Substitutions in a minibinder against a VOC family protein

The starting design was a 63-residue minibinder of three helices, set against the strands, loops and a helical stretch of a VOC family protein from a Chloroflexota bacterium. Every structure and every effect on binding described here was computed by a predictive model, not measured.

Target sequence: MSVRLSIVPIQVSDQQAALHWYTEKLGMEKIMDDPMGPELRWITVKLPEDEVQFVLANFGAFDPDGAQPGSTSGYVLWSDDIQATYEEWSAKGVEFSEPPTQQMWGHQALFRDPDGNGWVLVQRPSGG

Starting design: SAEERLRFILRKLQEELEGTIAQGGSEEVANRIRRFMEFVVEQMKLDPNISFVDLMIIFPAQQ

Folding the sequences together gives this model.
Amino acid sequence: MSVRLSIVPIQVSDQQAALHWYTEKLGMEKIMDDPMGPELRWITVKLPEDEVQFVLANFGAFDPDGAQPGSTSGYVLWSDDIQATYEEWSAKGVEFSEPPTQQMWGHQALFRDPDGNGWVLVQRPSGG
Amino acid sequence: SAEERLRFILRKLQEELEGTIAQGGSEEVANRIRRFMEFVVEQMKLDPNISFVDLMIIFPAQQ
Repeated sequence: MSVRLSIVPIQVSDQQAALHWYTEKLGMEKIMDDPMGPELRWITVKLPEDEVQFVLANFGAFDPDGAQPGSTSGYVLWSDDIQATYEEWSAKGVEFSEPPTQQMWGHQALFRDPDGNGWVLVQRPSGG
Repeated sequence: SAEERLRFILRKLQEELEGTIAQGGSEEVANRIRRFMEFVVEQMKLDPNISFVDLMIIFPAQQ
């Protein structure tokens, strides 16, 4: 018996713009793209090496109490070469609020998507 | 209130259903919206505070 994380949201203001950004800038792959009406669509992306999908959520028109675009934070990505990832993504226009900085537990960088959703990029120490 | 929130969600989904029909959208998409509306009613009876994002995540897993 196993339990794995499957799907988590990213709160975005425009699903198609977010799809373009995550695939073009971060190299993610579109997995699901199913219409649920003219203004409602189920779109997910994932990193090529992961099974976890991110639903690109823009559902404020349907839920007055829902999360706002840009409110996602606390997701951490691992990179085998954070400096190379930083240079590649910065060259594509990804906005880093914190460049790669050495910490006790590895190197860390912080960036945001166009809606302001916060991401943490980490290169773990060798052998860890 | 939870009742007002449910009515709002169902009204917005009804607009999606009507829009799908008006634009000549497929019967498959229209039926998916109808099933989703039923799913929303059932889930909000169990948890009136369930988020719309959670409903959108759970529903495809039920298909």

Helix 1 of the binder gathered F8, K12, L13 and E16 around target F62, with E16 also lying along target G37 to L40 and R5 forming salt bridges to target D63 and D65. Helix 2 covered target P35 and M36. From helix 3, F52 rested against target L40, F59, F62 and D63, while V53, M56, I57 and P60 spread over a hydrophobic surface that included target I7, P9, W42 and V55.

The first variant combined I9V and E16Q in helix 1, and its predicted binding was stronger than that of the starting design. Binder position 9 only grazed target F62, whether as isoleucine or valine. At position 16, glutamate had made hydrogen bonds to the backbone of target E39 and L40. Glutamine kept the same neighbours and the E39 backbone bond, but exchanged the L40 bond for another to E39. Removing a negative charge beside an acidic residue may have helped, although neither substitution was tested alone. Both were carried forward.

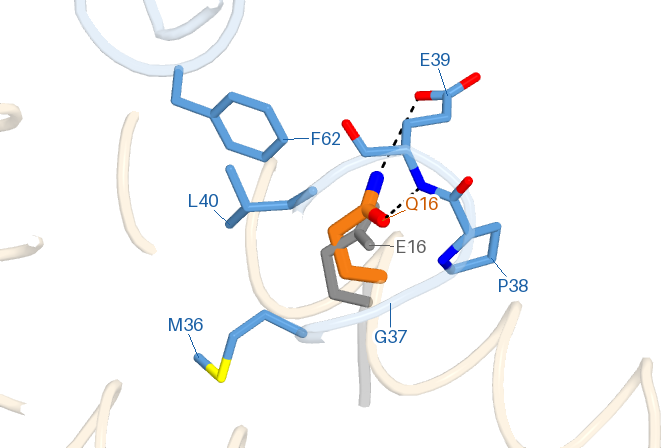
Binder E16Q beside target G37, P38, E39, L40 and F62, with the old side chain in gray, the new one in orange and target residues in blue. In every panel, a dashed line is a polar contact in that particular model; a bond that most other predictions lack is treated as absent in the text.

F8L, also in helix 1, left predicted affinity about the same. Phenylalanine had touched target F62 and P64, whereas the smaller leucine reached only P64. Binder R5 lost its contact with target P64 and its salt bridge to D65, and binder Q16 traded a hydrogen bond to target E39 for one to the L40 backbone. An aromatic ring at position 8 thus appeared dispensable, but the substitution was not kept.

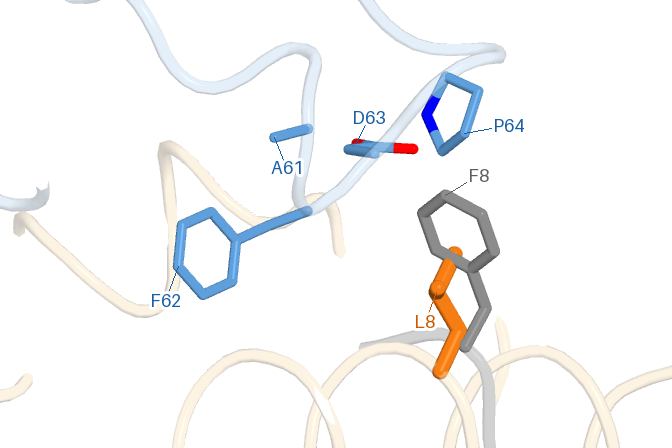
Binder F8L with target A61, F62, D63 and P64.

With M56L in helix 3, the design ranked lower than the best design so far. Methionine had spanned target L40, W42 and F59, and leucine kept W42 and F59 but no longer met L40. Both side chains are hydrophobic, so the difference probably lay in shape: leucine is shorter and branched, and cannot bend between its neighbours as methionine can.

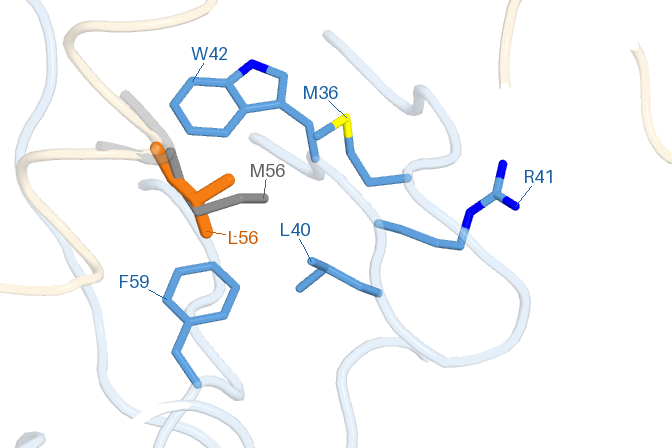
Binder M56L among target L40, W42 and F59.

The predicted effect of F52R in helix 3 was strongly negative. The phenyl ring had nestled among target L40, F59 and F62, and the residue's backbone had formed a hydrogen bond to target D63. With arginine, the binder could not be placed reliably, so there were no new contacts to interpret. A likely cause was the cost of burying a charge among nonpolar side chains, even with the acidic D63 nearby.

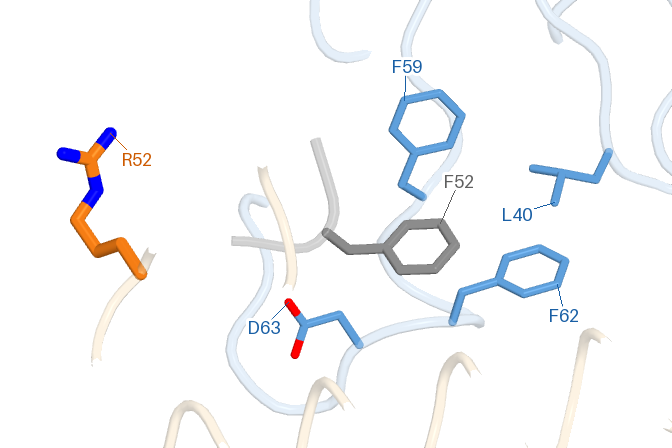
Binder F52R, laid onto the earlier design's pose, with target L40, F59, F62 and D63.

S51F, in the loop before helix 3, made predicted binding much weaker. Serine had only brushed target D63, and phenylalanine found no consistent partner on the target. Binder Q16 also lost a hydrogen bond to target E39. These small changes hardly explained so large a drop. Serine often caps the start of a helix, and a bulky replacement may have disturbed the way helix 3 presented the adjacent F52.

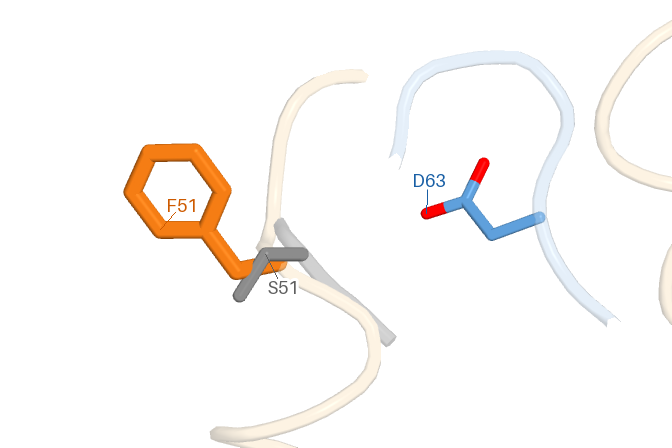
Binder S51F next to target D63.

Predicted affinity was lower after K12M in helix 1. Lysine and methionine both lay against target F62, so the contacts did not account for the result. Lysine can lay the hydrocarbon part of its side chain on a ring while leaving its charged tip in water, and a wholly nonpolar replacement need not improve on that arrangement.

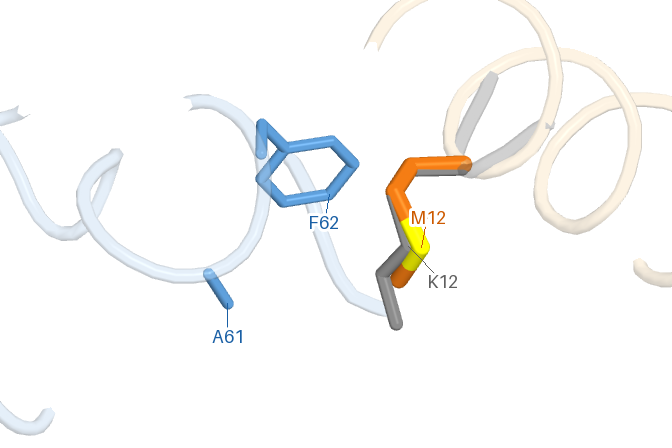
Binder K12M near target A61 and F62.

The M56F variant ranked lower than the best design so far. Phenylalanine preserved methionine's contacts with target L40, W42 and F59, and added contact with R41 and a backbone hydrogen bond to W42. Touching more of the target was therefore not enough. Taken with the leucine result, this suggested that the site suited a slender, flexible side chain better than either a branched one or a rigid ring.

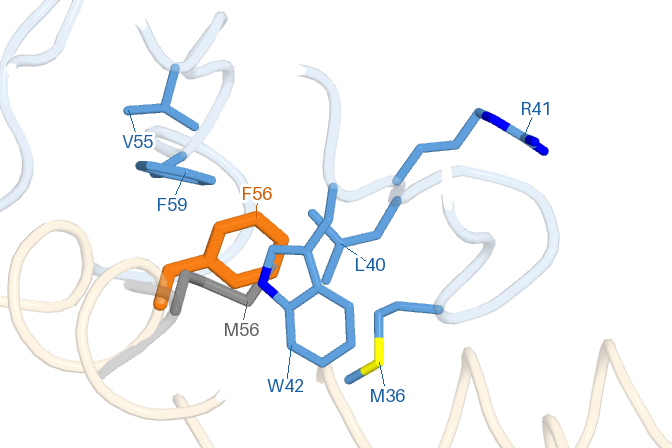
Binder M56F among target L40, R41, W42 and F59.

Pairing V29R in helix 2 with F59L in helix 3 gave far weaker predicted binding. Binder V29 had rested on target P35, while binder F59 had no persistent target contact in the best design so far. The variant's placement was too uncertain to show what either new residue did. Arginine may have been too long and polar for the spot beside the proline, or leucine may have altered the binder's own packing, and the two possibilities could not be separated.

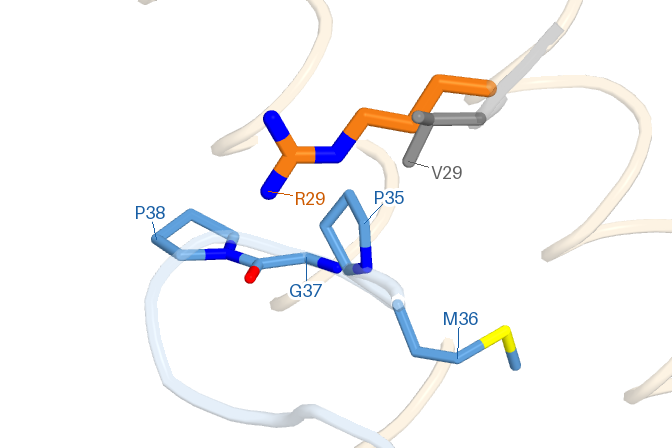
Binder V29R, superposed on the earlier design's pose, with target P35, M36, G37 and P38.

F52W had a negative predicted effect. Tryptophan still met target L40, F59, F62 and D63, but the backbone hydrogen bond to D63 gave way to a bond with the backbone of target N58. The site could evidently hold a larger aromatic group in the model, though perhaps only by shifting the residue from the seat that phenylalanine occupied.

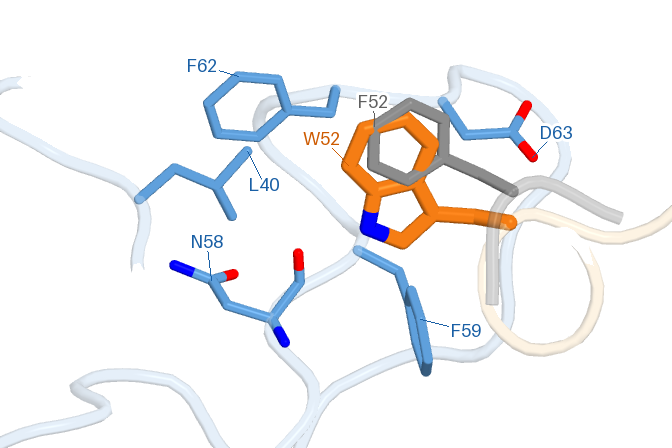
Binder F52W with target L40, N58, F59, F62 and D63.

F8Y ranked about level with the best design so far. Tyrosine retained the ring's contacts with target F62 and P64 and added a hydrogen bond to the backbone of target A61. Such a bond may bring little when it merely replaces bonds that both partners could make with water. Phenylalanine stayed at position 8.

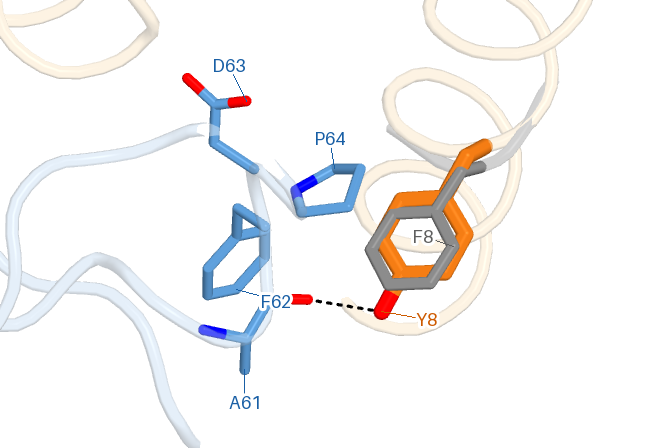
Binder F8Y beside target A61, F62 and P64.

For K12F, predicted affinity was much lower. Lysine had touched target F62, and the new ring reached both F62 and L40. Around it, however, binder L13 lost contact with target F62, and binder Q16 lost its contact with target L40 and a hydrogen bond to E39. The ring seems to have crowded into space that its neighbours on helix 1 were already using well.

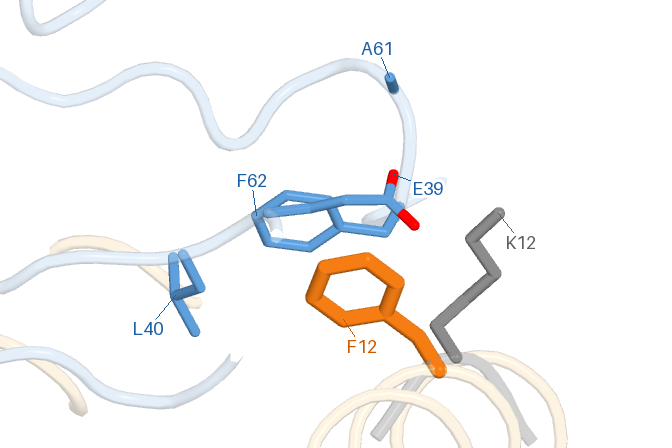
Binder K12F with target E39, L40, A61 and F62.

The predicted effect of I57M in helix 3 was roughly neutral. Isoleucine had lain against target I7 and V55, whereas methionine touched I7 and W42, and binder P60 lost its own contact with W42. One hydrophobic arrangement had apparently been exchanged for another of similar worth, and isoleucine was retained.

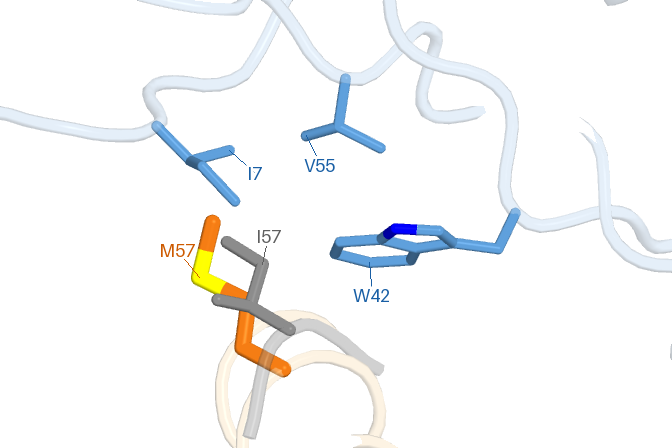
Binder I57M among target I7, W42 and V55.

F52Y ranked far lower than the best design so far. Tyrosine stayed against target F59, F62 and D63, but lost the contact with L40 and the backbone hydrogen bond to D63. Binder Q16 also came away from target L40. Since tyrosine differs from phenylalanine only by a hydroxyl, the site probably had neither room nor a suitable partner for a polar group at the tip of the ring.

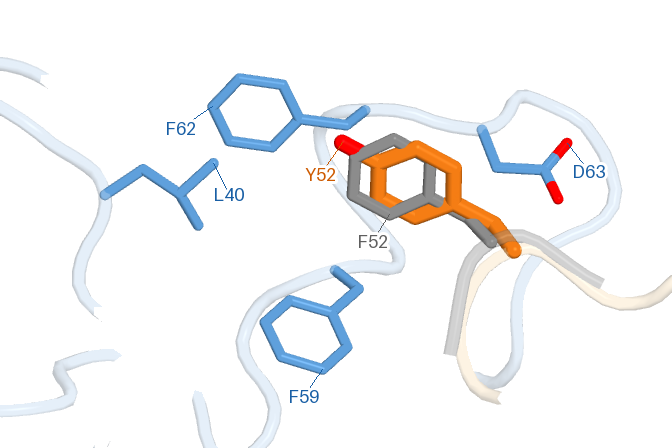
Binder F52Y among target L40, F59, F62 and D63.

Together, Q16E and S51P left predicted binding essentially unchanged. The restored glutamate again bonded to the backbone of target E39 and L40, and proline, like serine, only skimmed target D63. Binder K12 gained contact with target A61, while binder R5 lost target P64 and its salt bridge to D65. The result cautioned against crediting the earlier gain to glutamine alone, although opposing effects at positions 16 and 51 could have cancelled. The pair was not adopted.

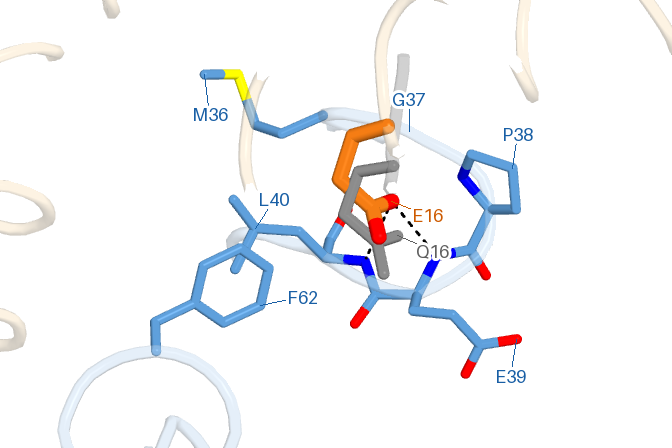
Binder Q16E along target G37, P38, E39, L40 and F62.

A variant carrying F8E and F59L had much lower predicted affinity. Binder F8 had covered target F62 and P64, binder F59 had lacked a stable partner on the target, and no dependable arrangement emerged for the new complex. Glutamate would plausibly fit poorly on a nonpolar patch flanked by target D63 and D65. However, F59L had also been present in the steep fall with V29R, so it could have contributed to both.

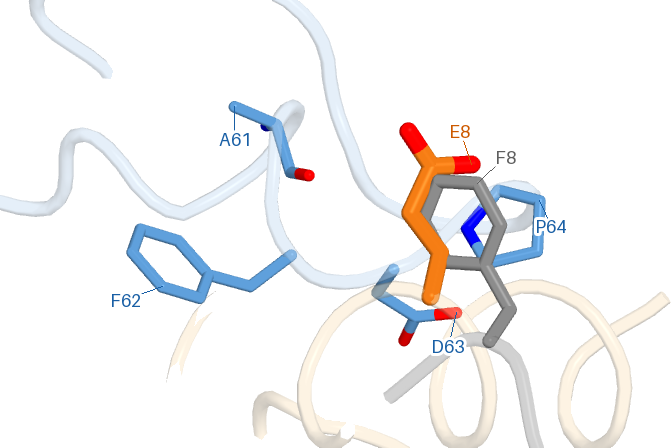
Binder F8E, laid onto the earlier design's pose, with target A61, F62, D63 and P64.

P60N, near the end of helix 3, had a positive predicted effect. Asparagine lay against target W42 just as proline had. Elsewhere, binder M56 gained contact with target M36, and binder R5 lost contact with target P64. The contacts gave no clear explanation, but proline restricts the backbone and lacks an amide hydrogen, so replacing it may have let the helix settle more comfortably. This variant became the best design so far.

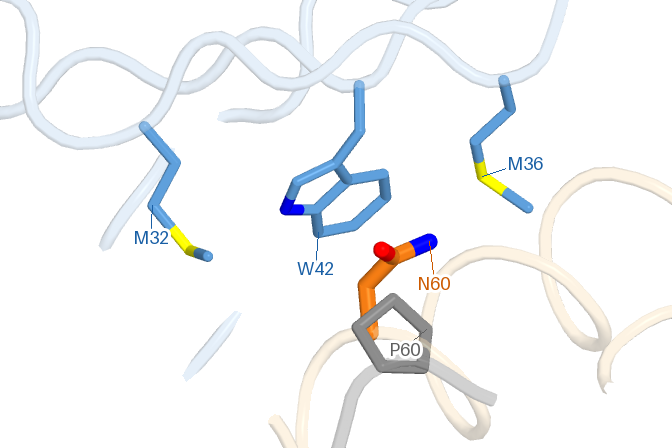
Binder P60N near target M32, M36 and W42.

N60F, at the same position, made predicted binding stronger. Where asparagine had touched only target W42, phenylalanine also reached M32, D34 and M36, while binder M56 and F59 gave up their contacts with target M36. Methionine and tryptophan are good partners for an aromatic ring, and the gain probably came from covering a hydrophobic patch that the smaller residues had left partly open. F60 was carried forward.

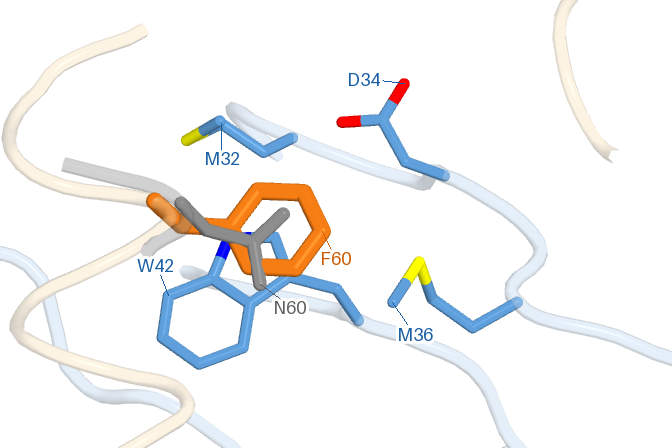
Binder N60F with target M32, D34, M36 and W42.

When F52Y was made in the design containing F60, predicted affinity was much lower. Tyrosine again lost target L40 and the backbone hydrogen bond to D63. Binder K12, L13 and F60 lost contact with target A61, F62 and M32, respectively, although binder R5 regained target P64 and the salt bridge to D65. The same large penalty in two backgrounds supported the idea that the hydroxyl itself did not fit.

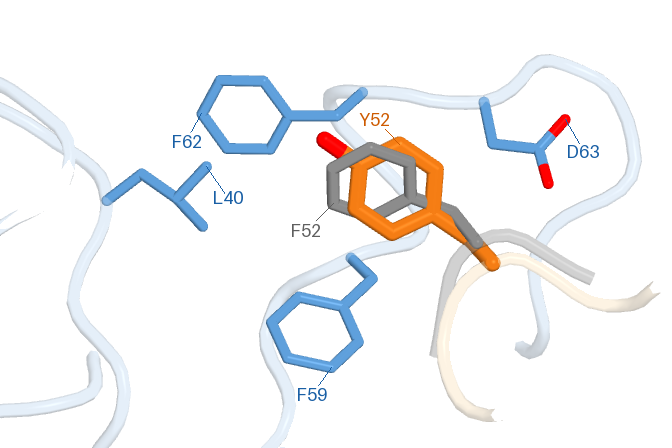
Binder F52Y beside target L40, F59, F62 and D63.

Q16Y in helix 1 ranked far lower than the best design so far. Tyrosine touched the same target residues as glutamine, G37 to L40 and F62, but made no hydrogen bond to the E39 backbone. Binder Q23 lost target P38 and binder R5 lost its salt bridge to target D63, while binder M56 gained target M36. Both glutamate and glutamine had bonded to this stretch of backbone, and the bulky ring probably removed that anchor while displacing helix 1.

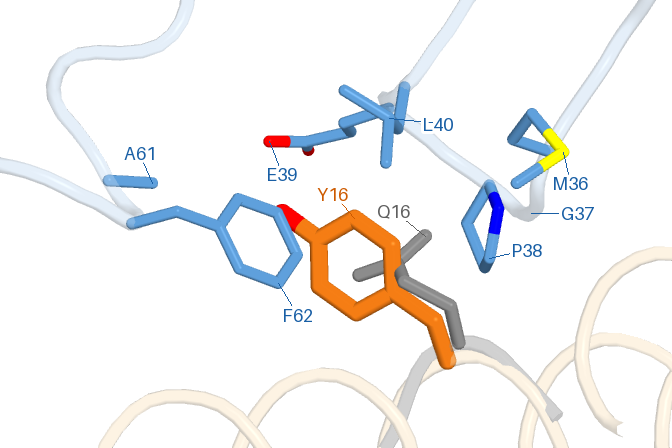
Binder Q16Y along target G37, P38, E39, L40 and F62.

The best design overall carried I9V, E16Q and P60F, the last reached by way of asparagine. It ranked far higher than the starting design, and its interface was predicted with confidence.

Final design: SAEERLRFVLRKLQEQLEGTIAQGGSEEVANRIRRFMEFVVEQMKLDPNISFVDLMIIFFAQQ

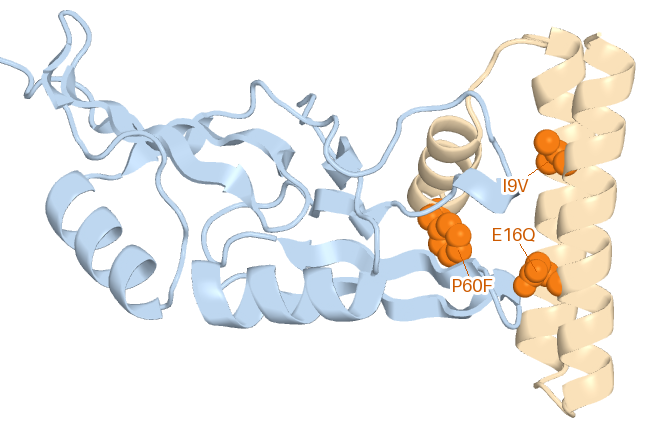
The whole final complex, with the target in pale blue, the binder in pale orange and the side chains that differ from the start as orange spheres.

For this target, the predictions favored closely fitted hydrophobic side chains on binder helix 3. Position 52 did best with phenylalanine against target L40, F59 and F62, position 56 with methionine across target L40, W42 and F59, and position 60 with phenylalanine over target M32, D34, M36 and W42. On helix 1, they favored lysine at 12 beside target F62, and at 16 a side chain able to bond to the target E39 backbone, such as glutamine or possibly glutamate. There was more freedom at binder position 8, which accepted phenylalanine, leucine or tyrosine, and at 57, which accepted isoleucine or methionine.

The predictions disfavored a charge, a hydroxyl or a larger ring at binder position 52, leucine or phenylalanine at 56, methionine at 12, and the aromatic residues tried at 12, 16 and 51. F8E, V29R and F59L remained suspect, having been tested only in pairs. Added bulk appeared to help where it reached uncovered hydrophobic surface, and to hurt where the existing side chains already fitted together.